Design review of a minibinder against a Shewanella MarR family transcriptional regulator

A lysine flanked by small, nonpolar neighbours marked the site on this Shewanella MarR family regulator, on a helical surface that ran past alanines and leucines to a glutamate.

Target sequence: MTEHEGFTQLVLSIFRLNGLLVTEGDNLSQPVGLTSARWKILGAVEKSPQTVSQIARTMGQTRQSVQRIANELVKLEIVTFESNPEHKTAKLIVRTAKGAALFALLSESLIPWGHDAVEGISEEELLITLKVITKLIGRFEGR

Starting binder, 73 residues: GIERIIAELKAAGVNDKMMRVAYALRDGRGTKEEIRQEFAEAIFEMSDKAYQRAEAPIRRLMRYYFEYFPYFN

Co-folded model of the target and the binder:
Amino acid sequence: MTEHEGFTQLVLSIFRLNGLLVTEGDNLSQPVGLTSARWKILGAVEKSPQTVSQIARTMGQTRQSVQRIANELVKLEIVTFESNPEHKTAKLIVRTAKGAALFALLSESLIPWGHDAVEGISEEELLITLKVITKLIGRFEGR
Amino acid sequence: GIERIIAELKAAGVNDKMMRVAYALRDGRGTKEEIRQEFAEAIFEMSDKAYQRAEAPIRRLMRYYFEYFPYFN
């Protein structure tokens, strides 16, 4: 298999895996009306508040899509928009106490899901795969 | 204990789903997944203001939930 053929197969597999993972995320969060997209935004602001633009870069989505989902989460009182001292117009998305509690409960479902998903895959295989994906992300973001 | 948490949840006027979560944890009824889903639904249905009013007993109930380890029948 040539490097070109190998890379093409990798790209097609990543697209297919992304679609499957979106479905898995929707199933894990379905009882509370959170979509995979809504849940990913809540995860993106777990460690610190973020702007719409920062989340869009992290999630690989458009600013418009992230803004729409963030507005929905504000209506659900899961996040709020707060002033950004470093930018006069770009607001920070911040978790509410309710949002933080919801994320904590739903994230626990990831542990058994992740364990089952990697059955038969070694730690070495996971680390190598992550290394390759991280390199590719860095190459395309640096353009 | 859990009976004190239940009393505080009642005093805070939480929804019926939250009370069912508390009773399930007290009585050891249900799988961890079933309890987690109802707990998340209970919180999701609360306004943030209602959640903040009841946050202390809810946080203690969450600790009970995280330590919940049902054994085989």

All structures and binding outcomes here came from computation, and none was measured.

In the starting model, that lysine, target Lys98, lay against binder Asp48 and Tyr51 and hydrogen-bonded to the backbone of binder Phe44 and Met46. The binder's third and fourth helices covered target Ala101, Leu102 and Leu105 and reached target Glu108. A script chose the substitutions, and each mutant was built on and compared with the best design so far, called the baseline. Substitutions always refer to the binder.

1. With p.Arg36Leu, in the third helix, computed binding went up. Arginine had rested on target Leu105; leucine kept that contact and added target Ser109. A nonpolar side chain probably suited the leucine surface better, although contacts also shifted elsewhere: binder Ala40 met target Val32, and binder Lys32 lost its salt bridge to target Glu108. This mutant became the baseline.

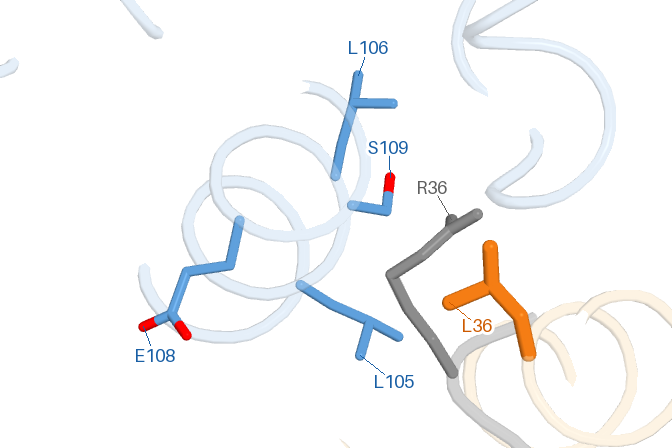
The p.Arg36Leu site, with the old side chain gray, the new one orange, and target Leu105, Leu106, Glu108 and Ser109 blue. In every panel, a dashed line is a polar contact in that particular model; the text follows the consensus of the predictions, so the two can differ.

2. The fourth-helix substitution p.Tyr51Phe left computed binding about the same. Both rings lay against target Ala97, Lys98 and Ala101, suggesting that the hydroxyl added little. The baseline kept tyrosine.

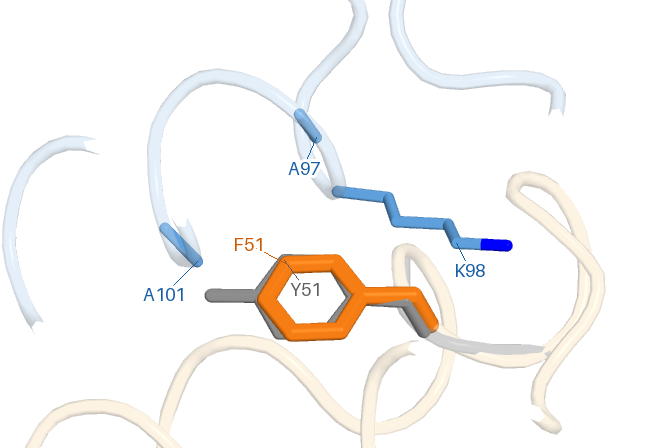
The p.Tyr51Phe site with target Ala97, Lys98 and Ala101.

3. Combining p.Ser47Lys and p.Tyr51Glu sent computed binding sharply down. Binder Ser47, in the loop between the helices, had only grazed target Glu77 and Lys98, whereas Tyr51 had covered the patch around target Ala97. Neither replacement held a steady contact, and binder Asp48 lost hydrogen bonds to target Glu77 and Ala97. Trading a ring for a charge was a plausible cause, but the substitutions were not separated. Both were dropped.

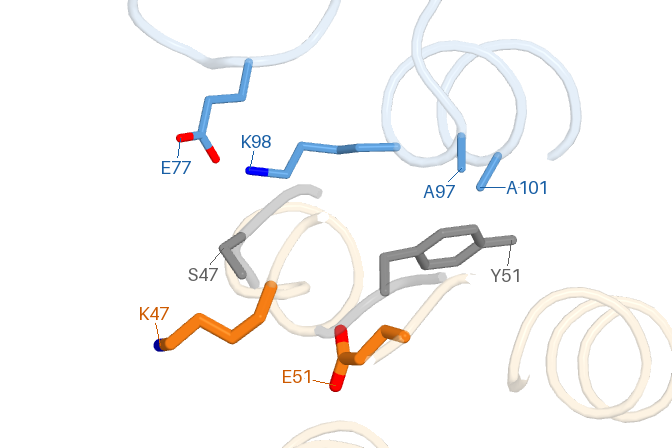
The p.Tyr51Glu and p.Ser47Lys sites with target Glu77, Ala97, Lys98 and Ala101.

4. Computed binding held roughly steady with p.Gln52Ile, in the fourth helix. Isoleucine touched target Ala97 just as glutamine had, so the greasier side chain found no new partner. The baseline stood.

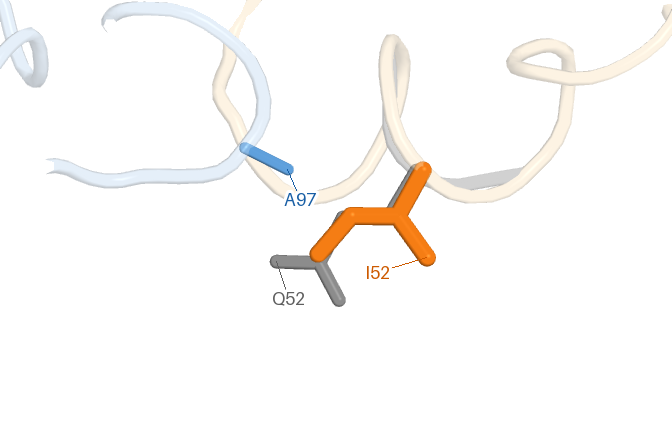
The p.Gln52Ile site beside target Ala97.

5. The mutant carrying p.Phe44Tyr and p.Arg59Lys showed little change in computed binding. In the third helix, tyrosine kept the ring's contacts with target Gly33, Ile78 and Leu102, lost target Leu76 and hydrogen-bonded to the Gly33 backbone. In the fourth, lysine gave up arginine's contact with target Ala101. Gains and losses may have cancelled, or each may have been small. Neither substitution was kept.

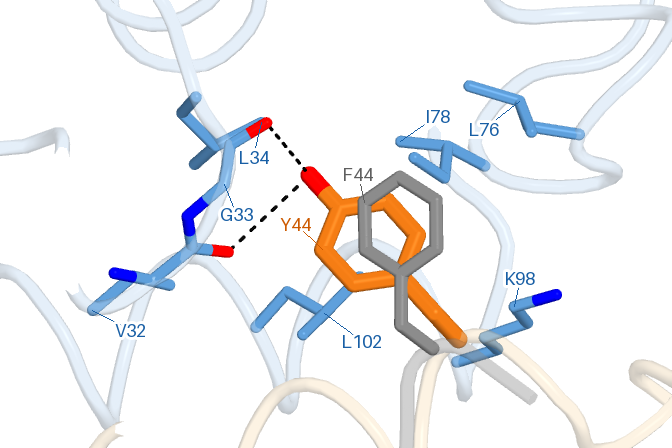
The p.Phe44Tyr site among target residues including Gly33, Leu76, Ile78 and Leu102.

6. After p.Ile43Met, in the third helix, computed binding stayed about level. Methionine covered target Ala101 and Leu102 as isoleucine had, and its backbone gained a hydrogen bond to target Lys98. Either nonpolar side chain seemed adequate, and isoleucine remained.

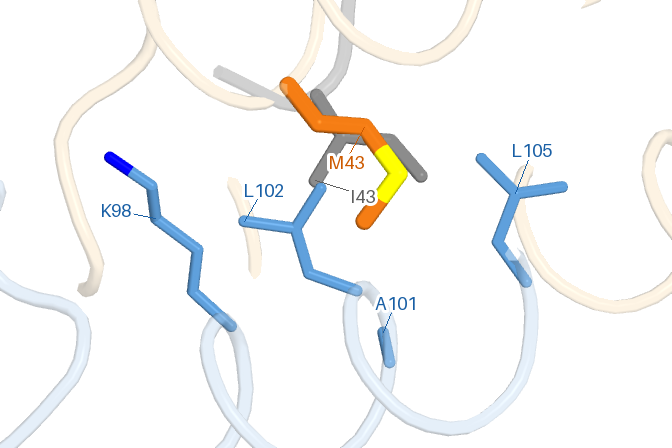
The p.Ile43Met site with target Lys98, Ala101, Leu102 and Leu105.

7. Together, p.Phe44His and p.Phe66Lys moved computed binding up. Histidine gave up phenylalanine's contacts with target Leu76 and Ile78, stayed against target Gly33 and Leu102, and hydrogen-bonded to the backbone of target Val32. In the fourth helix, binder Phe66 had touched target Leu105, Glu108 and Ser109; lysine engaged only Glu108, now with a salt bridge. Both substitutions exchanged nonpolar contact for a polar partner, and either could have supplied the gain. Both entered the baseline.

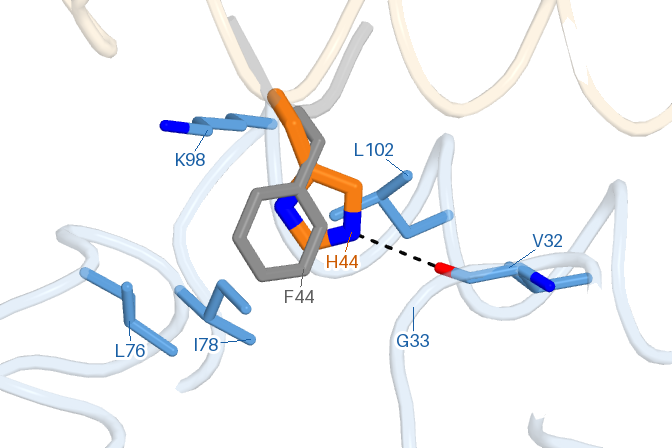
The p.Phe44His site with target Val32, Gly33, Leu76, Ile78, Lys98 and Leu102.

8. Computed binding went far down with p.Phe39Tyr and p.Ala40Leu, neighbours in the third helix. The ring still met target Leu105, while the new leucine kept alanine's contact with target Val32 and also reached Leu105. Binder Leu36, however, came off Leu105, and binder Ile43 and Met62 came off target Ala101. Added bulk at either position may have disturbed how the helices sat. The pair was discarded.

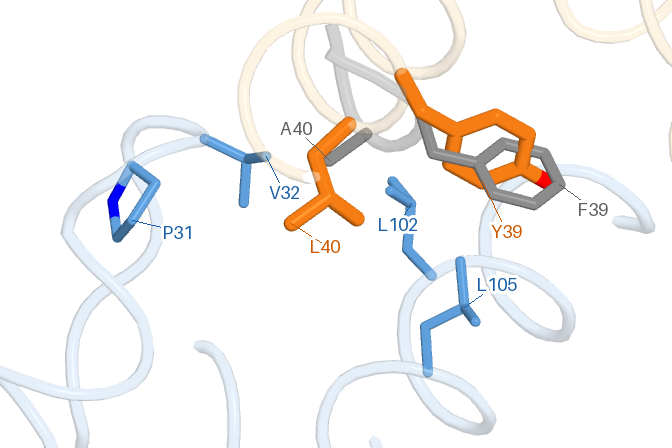
The p.Ala40Leu and p.Phe39Tyr sites with target Pro31, Val32, Leu102 and Leu105.

9. The substitution p.Phe39Met made no appreciable difference to computed binding. Methionine took over the contact with target Leu105, which suggested that a flexible nonpolar chain could serve as well as a ring. The baseline retained phenylalanine.

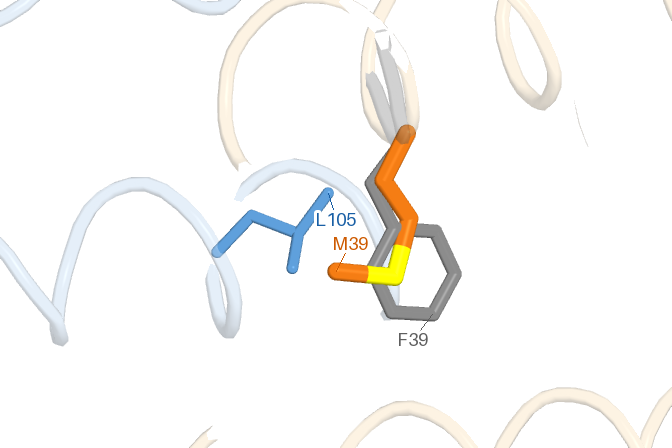
The p.Phe39Met site beside target Leu105.

10. Pairing p.Met46Gln with p.Lys66His drove computed binding steeply down. The loop glutamine preserved the backbone hydrogen bond to target Lys98, and histidine replaced the salt bridge to target Glu108 with a hydrogen bond. Binder Asp48 lost its hydrogen bonds to the backbone of target Ala97 and Lys98, and binder Gln37 left target Pro31. The contacts did not reveal which substitution was responsible, and neither was kept.

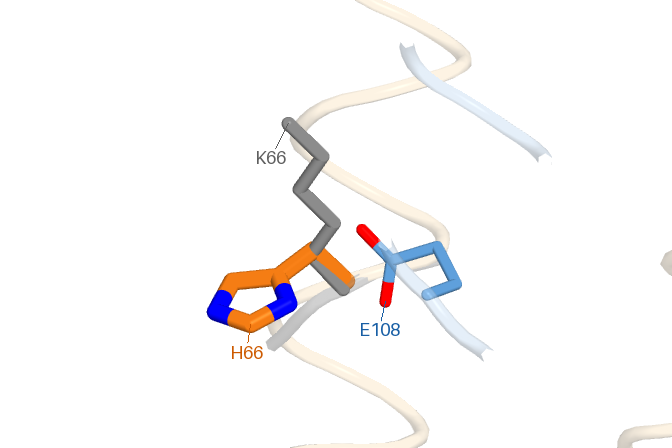
The p.Lys66His site beside target Glu108.

11. With p.Lys66Arg, computed binding was essentially unchanged. Arginine lay against target Glu108 without lysine's salt bridge, hinting that a nearby positive charge served as well as that specific pairing. Lysine stayed.

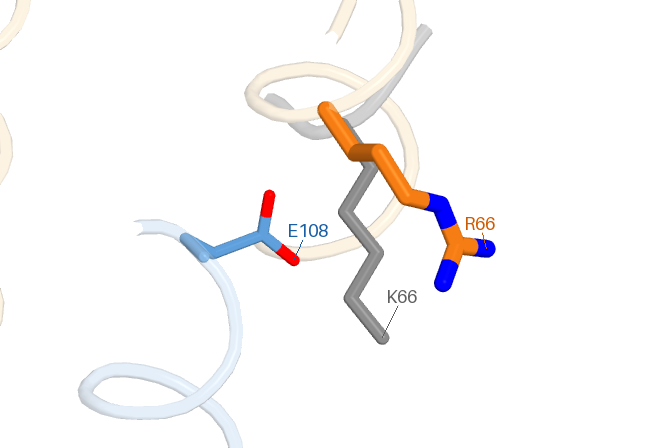
The p.Lys66Arg site beside target Glu108.

12. On its own, p.Tyr51Gln took computed binding far down. Tyrosine had lain across target Ala97, Lys98 and Ala101, but the mutant could not be placed reliably on the target, leaving its contacts unknown. Since phenylalanine had been tolerated, the broad ring was probably what this patch needed. The baseline was unchanged.

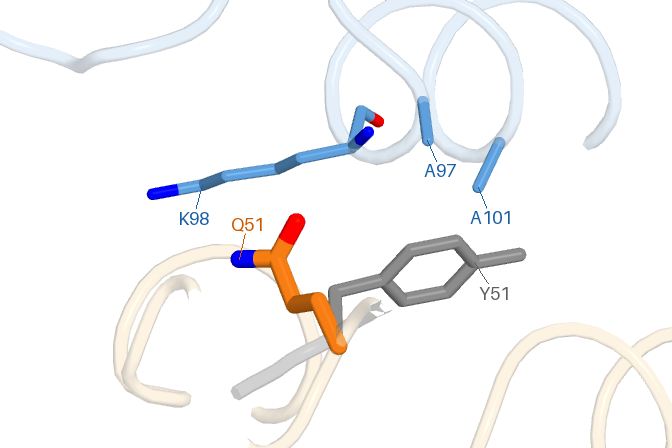
The p.Tyr51Gln mutant laid onto the earlier design's pose, with target Ala97, Lys98 and Ala101.

13. The combination of p.Asp48Leu and p.Tyr71Ile left computed binding near the baseline. At the start of the fourth helix, leucine kept the backbone hydrogen bond to target Glu77 and the contact with target Thr96, but lost aspartate's bonds to the backbone of target Ala97 and Lys98. In the binder's tail, isoleucine still touched target Glu108, Ile111 and Pro112, without tyrosine's hydrogen bond. Binder Lys66 also lost its salt bridge. These polar links appeared dispensable or compensated, and the mutant was not adopted.

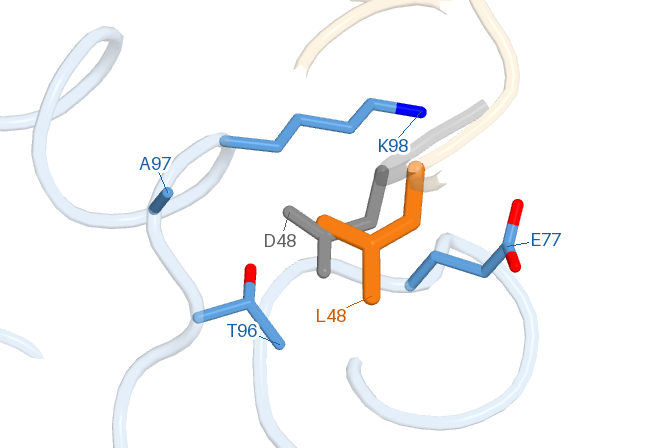
The p.Asp48Leu site with target Glu77, Thr96, Ala97 and Lys98.

14. When p.His44Tyr accompanied p.Lys66Asn, computed binding went down a long way. Tyrosine kept the hydrogen bond to the backbone of target Val32 and exchanged target Gly33 for Leu34, Leu76 and Ile78. Asparagine touched target Glu108 without a salt bridge, while binder Tyr65 lost its contact and binder Tyr71 its hydrogen bond there. Tyrosine at position 44 had been tolerated in mutant 5, so a weaker hold around Glu108 was a possible cause, though not an isolated one. Both substitutions were dropped.

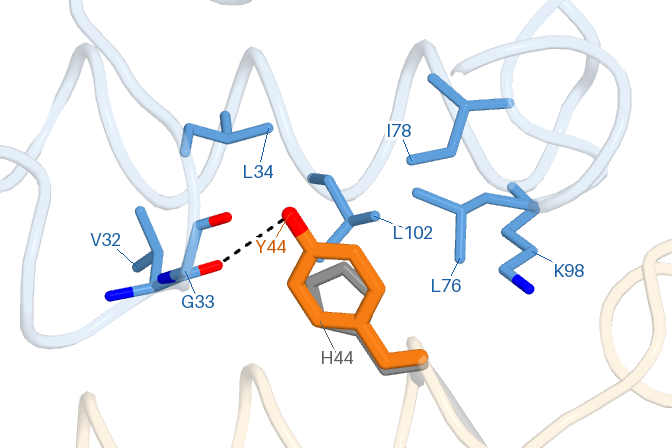
The p.His44Tyr site among target residues including Val32, Leu34, Leu76 and Ile78.

15. Computed binding went down with p.Lys66Asp. In place of lysine's salt bridge, aspartate put a negative charge close to target Glu108, and repulsion was the likely cost. Binder Gln37 also lost touch with target Pro31. The baseline kept lysine.

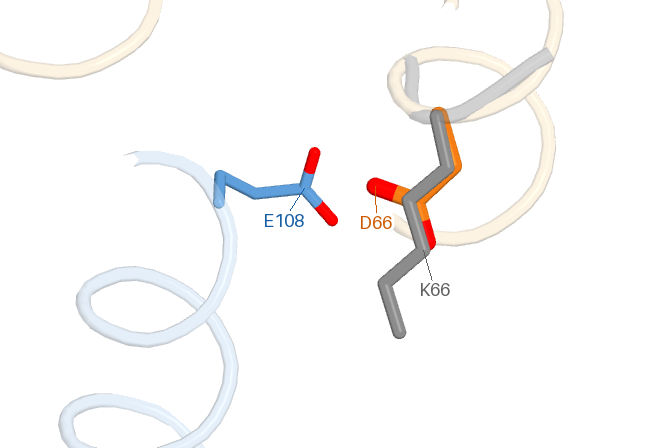
The p.Lys66Asp site beside target Glu108.

16. Introducing p.Leu36Arg with p.Asp48Leu barely moved computed binding. Arginine left leucine's partners, target Val32 and Leu105, for target Glu108, and binder Leu48 behaved as in mutant 13. Binder Phe69 and Phe72 gained contacts with target Leu105 and Ala104, respectively. These may have offset the reversal of the first substitution, whose benefit seemed to depend on context. The baseline stood.

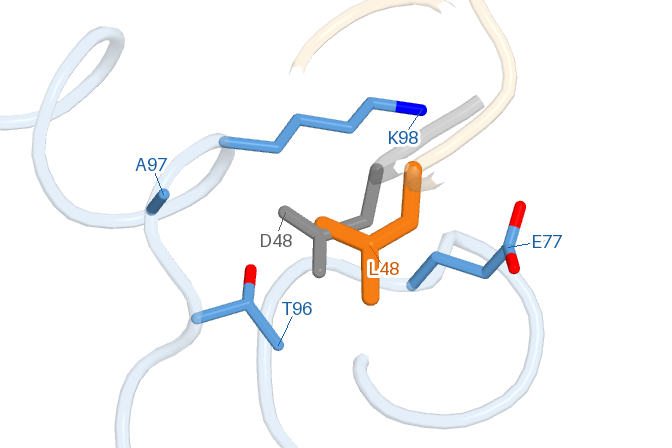
The p.Asp48Leu site among target Glu77, Thr96, Ala97 and Lys98.

The best design was mutant 7, carrying p.Arg36Leu, p.Phe44His and p.Phe66Lys. Its computed binding was far above that of the starting binder, and its interface was predicted with confidence.

Final sequence: GIERIIAELKAAGVNDKMMRVAYALRDGRGTKEEILQEFAEAIHEMSDKAYQRAEAPIRRLMRYYKEYFPYFN

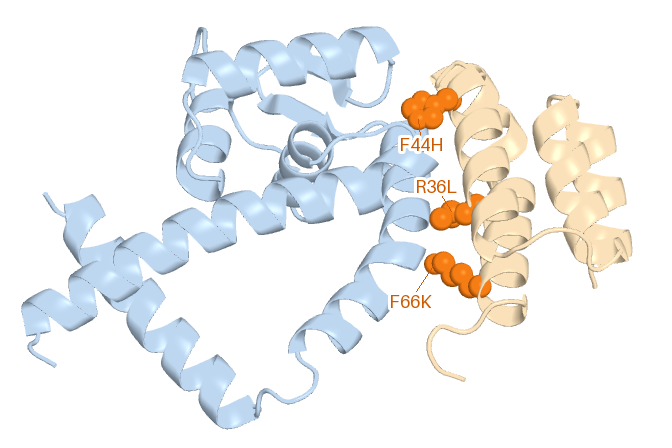
The whole final complex, with the target pale blue, the binder pale orange and side chains that differ from the start as orange spheres.

The predictions most clearly favored an aromatic ring at binder position 51, either tyrosine or phenylalanine, over target Ala97, Lys98 and Ala101. They also favored nonpolar cover for target Val32, Ala101, Leu102 and Leu105, supplied by leucine at binder position 36, phenylalanine or methionine at 39, and isoleucine or methionine at 43. Beside this patch, they preferred binder His44, bonded to the target backbone, together with lysine or arginine at binder position 66 facing target Glu108. Binder positions 48, 52 and 71 accepted nonpolar replacements without gain.

The single changes to avoid in the binder were glutamine at 51 and aspartate at 66. The predictions also strongly disfavored binder Lys47 with Glu51, Tyr39 with Leu40, Gln46 with His66, and Tyr44 with Asn66, each judged only as a pair. Overall, they favored a ring beside the target's lysine, close nonpolar packing along its helix and a positive charge near its Glu108.